The target was a bacterial 5-hydroxyisourate hydrolase.

Target sequence: MGLSTHILDLVTGMPAKGVKVSLSIDGEPAGESVTNDDGRCTDLLGARPLKAGVYRLVFHAGDYLGRSDEPPFFDVIPIDFTVTDTERHYHVPLLLSPFGYSTYRGS

Starting nanobody, numbered sequentially along the chain: QVQLQESGGGLVQAGGSLRLSCAASGSDSPILAMDWDRQAPGKQRELVATIDFNGIINYADSVKGRFTISRDNAKNTVYLQMNSLKPEDTAVYYCNAVYPDEDDDPVMYWGQGTQVTVSS

Co-folded model of the target and the binder:
């Protein structure tokens, strides 16, 4: 699979399980999945090869963060990135906190 | 091996201040985040403050306005300035660091903890 993600919950120190993640490419829906016990989505593209374009990953973090007594601050977290080299793997993890997040490109 | 060295804990009167430090070593990978947790006797461990590689900072509501997290990237060191301390702040304070693993997943490593005791 040419595209992967991983969510680390910085409050618990554990992977974030059960977060819906959706993918669009150049504005068109391309996939949807839910993070597993390891905080990963394994089927966003399925068996499809990468194509060049502007990719948007949307992490539907609100339901995950709302499992506390307080309403969550974040609802969805969109991350846009460009794929040009279709022969490489793109790993785009999320570091998640209740009032902040970060992402980076892995290898 | 990732190692985290906490310092700066101790006994202080209510209303006083302490500054905790934590130095991370043992990995050539860049640090993705550093944070402070605490655990009071009989309580669950809770996040106090975090700062990530982009400078995104989060505080627990119970410490907002009193505690300040900062870092020195050149030394891989995070600080927690604790002002206006209350007896409720008494806890073991743990430093944590997040590094990428061999798959570039973010993984958290925990320190040993330093005791902070606030007397009334």
């Amino acid at each position: 699979m040419g595209l992967s993600t991983h969510i680390l919950d910085l409050v618990t120190g554990m992977p974030a399980k059960g977060v819906k993640v959706s993918l669009s490419i150049d504005g068109e829906p391309a996939g949807e999945s839910v993070t597993n016990d390891d905080g990963r989505c394994t089927d966003l593209l399925g068996a499809r090869p990468l194509k060049a374009g502007v990719y948007r990953l949307v992490f539907h973090a609100g339901d995950y963060l709302g499992r506390s007594d307080e309403p969550p601050f974040f609802d969805v977290i969109p991350i846009d990135f460009t794929v040009t080299d279709t022969e490489r793997h793109y790993h785009v993890p999320l570091l998640l906190s209740p009032f902040g997040y970060s992402t980076y490109r892995g290898s | 091996q990732v190692q985290l060295q906490e310092s700066g804990g101790g006994l202080v009167q209510a209303g006083g201040s302490l500054r905790l430090s934590c130095a991370a070593s043992g990995s050539d990978s860049p640090i993705l985040a550093m944070d402070w947790d605490r655990q009071a006797p009989g309580k669950q461990r809770e996040l106090v403050a975090t700062i990530d590689f982009n400078g995104i900072i989060n505080y627990a509501d119970s410490v907002k306005g009193r505690f300040t997290i900062s870092r020195d990237n050149a030394k891989n060191t995070v600080y927690l300035q604790m002002n206006s301390l209350k007896p409720e702040d008494t806890a073991v304070y743990y430093c944590n660091a997040v590094y990428p693993d061999e798959d570039d997943d973010p993984v958290m490593y925990w320190g040993q903890g330093t005791q902070v005791t606030v007397s009334s």

Nothing was assayed: all structures and effects on binding were predicted by a model.

The first round combined L32R in the binder's CDR1 with F53H in CDR2, and the pair raised predicted affinity. Both positions still lay against target Y104, although histidine gave up the phenylalanine's contacts with target L95 and S102. Elsewhere, binder L47 and A60 met target F99, while binder A33 and I56 lost contacts and D52 lost its hydrogen bond to target S102. The interface seemed to have resettled, and neither substitution could be credited alone. The pair became the working design.

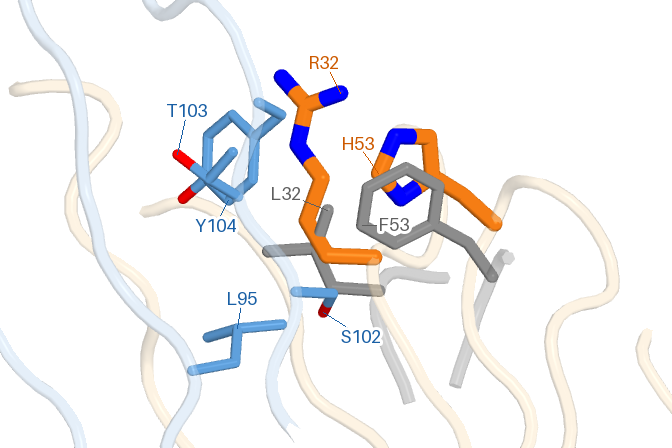
L32R and F53H near target L95, S102 and Y104, with old side chains gray, new ones orange and target residues blue. Here and below, any dashes link polar atoms that lie close in one sampled model; a bond that most other predictions lack is treated as absent in the text.

With P106N in CDR3, modelled binding improved over the working design. Proline had rested against target H6, L8, P93 and L95. Asparagine kept the two leucines and added a hydrogen bond to target Y104, which proline's side chain cannot make. Binder D52 regained its bond to target S102, while binder D105 lost one to target H91. A polar group within reach of the tyrosine probably helped, and N106 was kept.

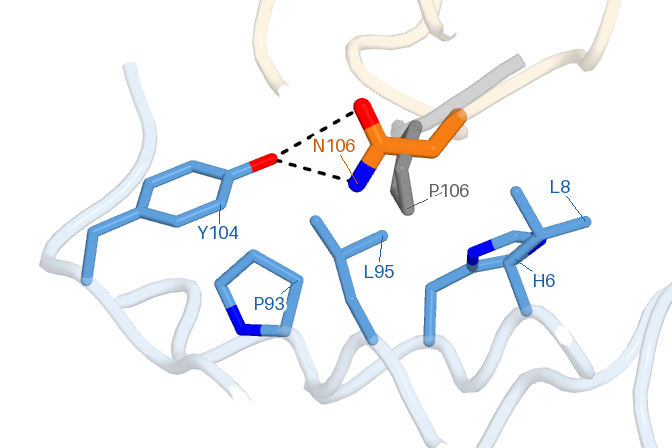
P106N among target H6, L8, P93, L95 and Y104.

The prediction for D104N, also in CDR3, was far worse. Like aspartate, asparagine lay against target H91 and S107, bonding through its backbone to the former and to the backbone of the latter. Binder D103 even gained a salt bridge with target R40. The substitution removed a negative charge, but the contacts did not explain the loss, and D104 stayed.

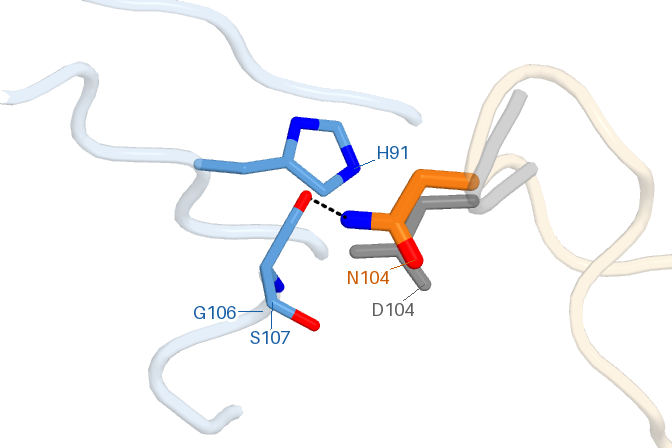
D104N beside target H91, G106 and S107.

The variant carrying H53G and N58S in CDR2 underperformed the working design in predicted binding. Glycine lost the histidine's hold on target Y104, whereas serine still touched target F99 as asparagine had. Removing the ring was the likelier cause, although the round did not separate the two. Both were dropped.

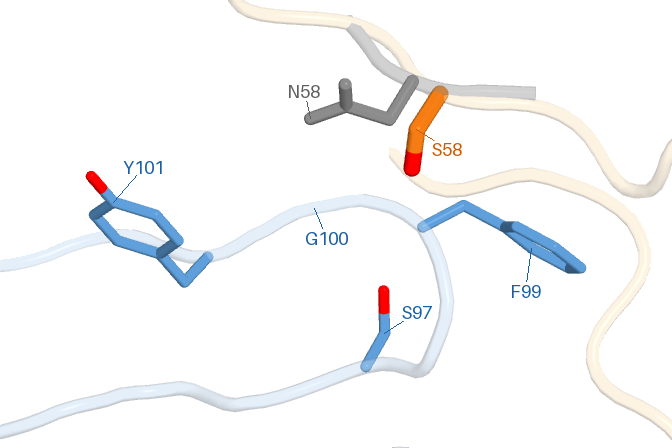
N58S near target S97, F99, G100 and Y101.

Y59F in CDR2 left predicted affinity about where it was. Tyrosine and phenylalanine each only grazed target F99, so the hydroxyl appeared to contribute little to recognition. Y59 was retained.

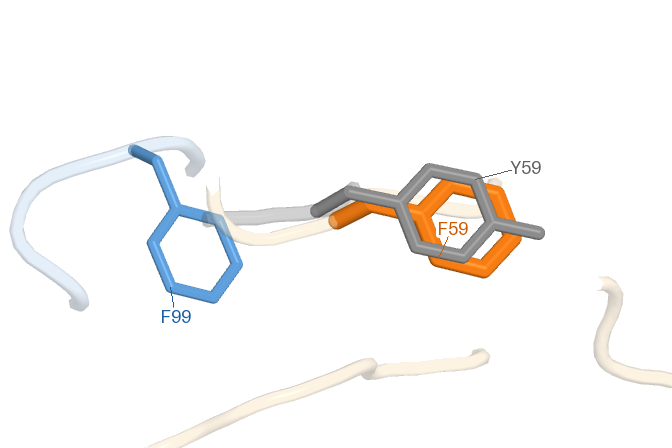
Y59F beside target F99.

On substitution A33L in CDR1, computed binding improved. Alanine had scarcely reached target L95, but leucine settled against both L95 and L10. The longer side chain probably filled space between these nonpolar residues, shielding greasy surface from water. L33 joined the working design.

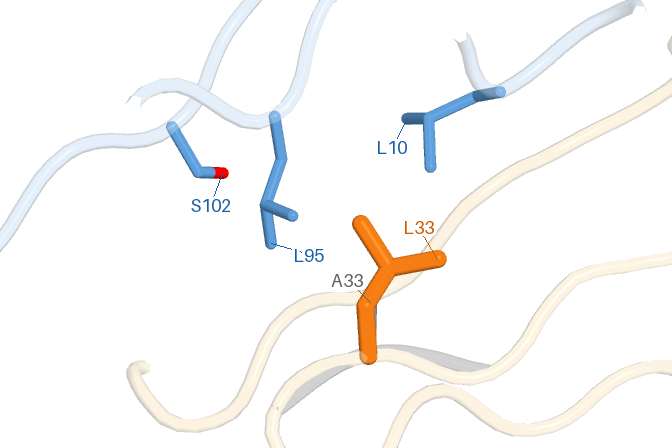
A33L near target L10, L95 and S102.

Together, N58D in CDR2 and D104A in CDR3 were predicted to be roughly neutral. Binder position 58 stayed against target F99. Alanine at 104 kept the backbone hydrogen bond and packing with target H91 but lost the bond to the backbone of target S107, while binder V98 gained contact with target L95. Aspartate at 104 was thus replaceable in this setting, though the new acid at 58 might have offset a cost. Neither was adopted.

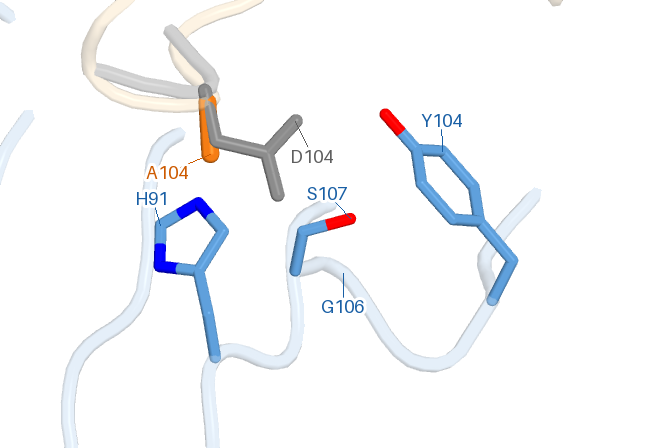
D104A near target H91, Y104, G106 and S107.

The M108F variant, altered in CDR3, fell short of the working design in modelled binding. Phenylalanine kept methionine's contacts with target L10 and G13 and added L8, and binder D104 reached target G106. However, binder D103 lost its backbone hydrogen bond to target R40. The rigid ring may have displaced a loop that flexible methionine accommodated, so M108 remained.

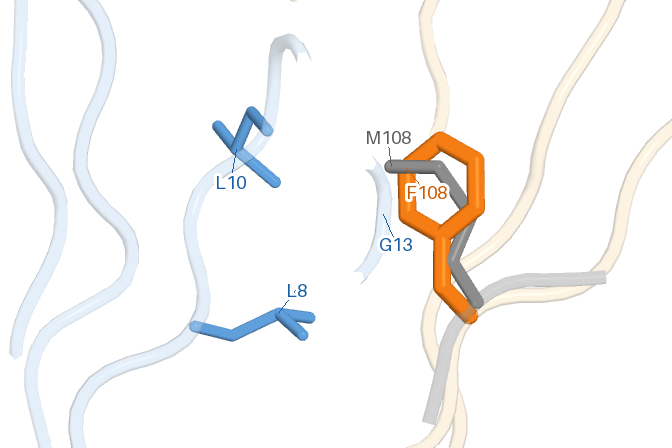
M108F against target L8, L10 and G13.

D105T in CDR3 sharply lowered predicted affinity. Aspartate had touched target H6 and formed a salt bridge with target R40, whereas threonine kept only H6. Neighbouring binder D104 also lost its bond to the backbone of target S107. An uncharged side chain cannot balance arginine's positive charge, which probably accounted for much of the loss. D105 stayed.

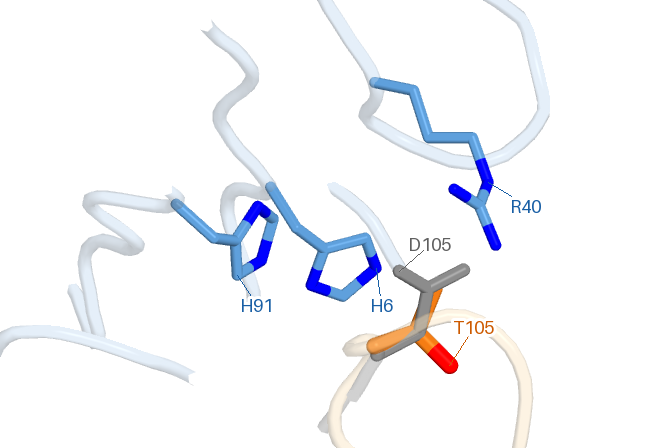
D105T near target H6, R40 and H91.

With R32L in CDR1 and D104G in CDR3, computed binding deteriorated greatly. Leucine lay against target Y104 as arginine had. Glycine preserved the backbone hydrogen bond to target H91 but lost the packing there and the bond to target S107. It may also have loosened the loop, yet either substitution could have caused the decline. Both were discarded.

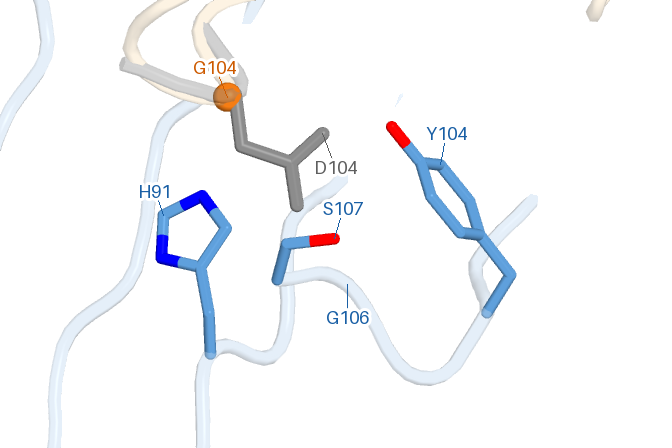
D104G near target H91, Y104, G106 and S107.

For R32M in CDR1, the predicted verdict was better. Methionine took over arginine's contact with target Y104 and found no new partner. A flexible, uncharged chain may have suited the aromatic ring better, although the contacts alone did not show why. M32 was carried forward.

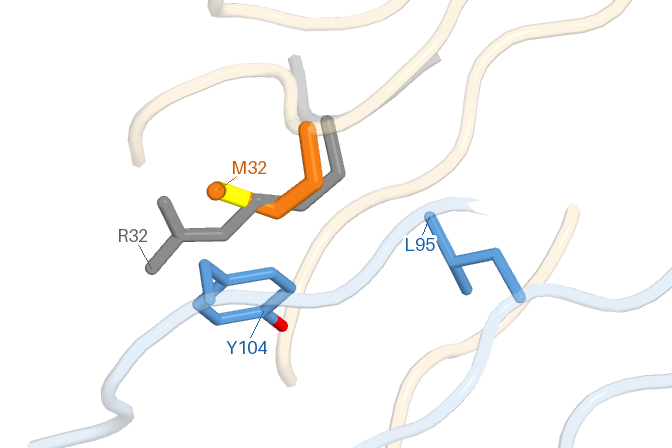
R32M near target L95 and Y104.

The D103N variant in CDR3 roughly matched the working design in predicted binding. Both residues hydrogen-bonded to target R40 through the binder's backbone, an interaction that needs no side-chain charge. D103 was left in place.

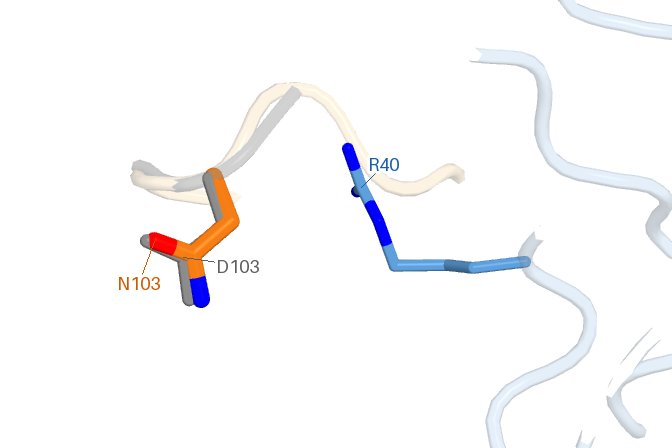
D103N beside target R40.

M32L in CDR1 cut modelled affinity severely. Leucine still met target Y104, but in CDR3, binder D104 lost its hold on target S107 and D105 lost its packing against target R40. The branched side chain may have seated the binder differently from methionine, with consequences across the interface. The result also suggested that leucine could have contributed to the earlier decline with R32L and D104G. M32 was kept.

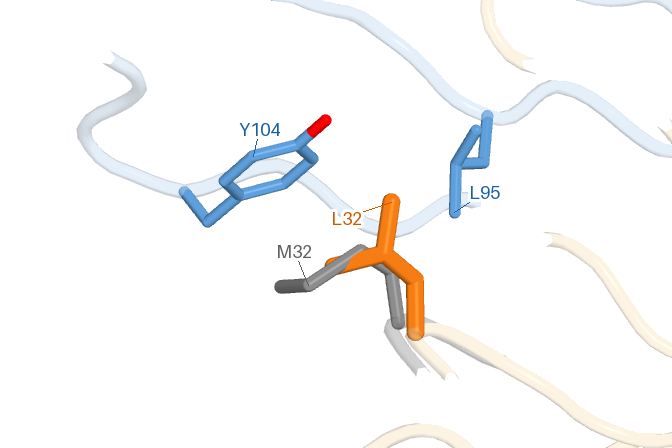
M32L near target L95 and Y104.

After D35K in CDR1, predicted binding fell far below the working design. Aspartate had only brushed target L10, while lysine lay against it and hydrogen-bonded to its backbone. Meanwhile, binder L47 lost L10, and binder D104 lost its bond and packing with target H91. A long, charged side chain probably crowded this nonpolar patch at a cost the new bond could not repay. D35 stayed.

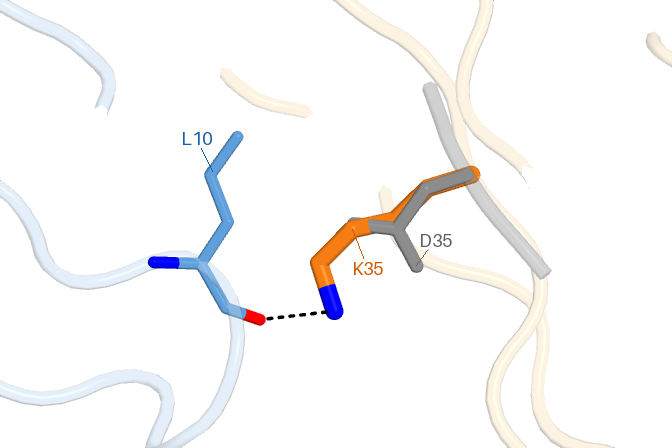
D35K beside target L10.

D103S in CDR3 came out far worse in the prediction. Serine lost the backbone hydrogen bond to target R40 and hardly touched it. Binder D101 moved in to engage target H6, R40 and H91, while binder D104 lost H91 and A60 lost target F99. Since asparagine had been tolerated, the loop probably depended on side-chain shape here more than on charge. Serine was rejected.

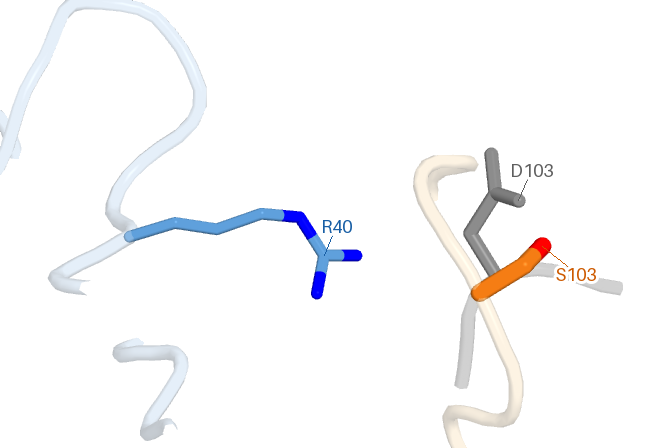
D103S beside target R40.

Tried on the current working design, Y59F again paralleled it in computed binding. Either ring made only glancing contact with target F99, consistent with a position at the rim of the interface. Y59 remained.

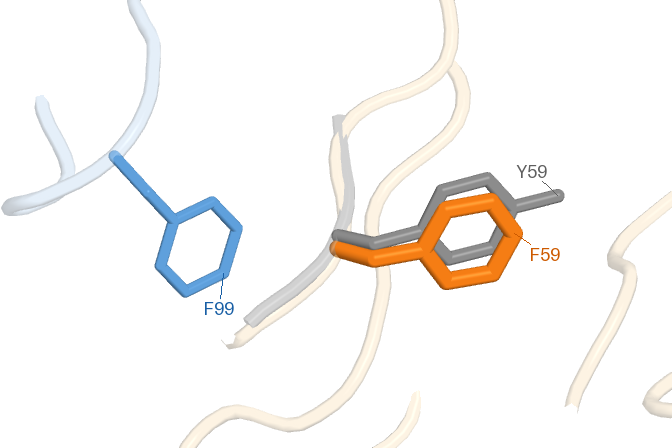
Y59F next to target F99.

The best design carried L32M, A33L, F53H and P106N. It was predicted to bind far better than the starting nanobody, with a confidently modelled interface.

Final sequence: QVQLQESGGGLVQAGGSLRLSCAASGSDSPIMLMDWDRQAPGKQRELVATIDHNGIINYADSVKGRFTISRDNAKNTVYLQMNSLKPEDTAVYYCNAVYPDEDDDNVMYWGQGTQVTVSS

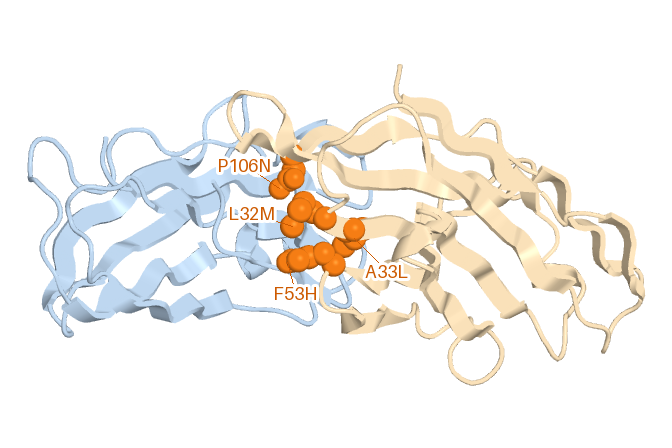
The final complex, with the target pale blue, the binder pale orange and side chains that differ from the start shown as orange spheres.

The predictions favored nonpolar side chains of fitting shape over the target's leucines: binder L33 against target L10 and L95, and flexible M108 against target L10 and G13. Binder V98 covered target L8, while L47, N58 and A60 met target F99. Around target Y104, they favored methionine at binder position 32 and a hydrogen-bonding asparagine at 106. Histidine at 53 also lay there, with D52 bonding to nearby target S102, though the histidine was never tested alone.

At the polar patch of target H6, R40, H91 and S107, the predictions favored an acid at binder position 105 for the salt bridge, aspartate or asparagine at 103, and aspartate as the safest choice at 104. They disfavored leucine at 32, lysine at 35, serine at 103, asparagine at 104, threonine at 105 and phenylalanine at 108, with glycine at 53 or 104 suspect from paired substitutions only. An added contact was generally not worth having when it cost the CDR3 backbone its hydrogen bonds to the target.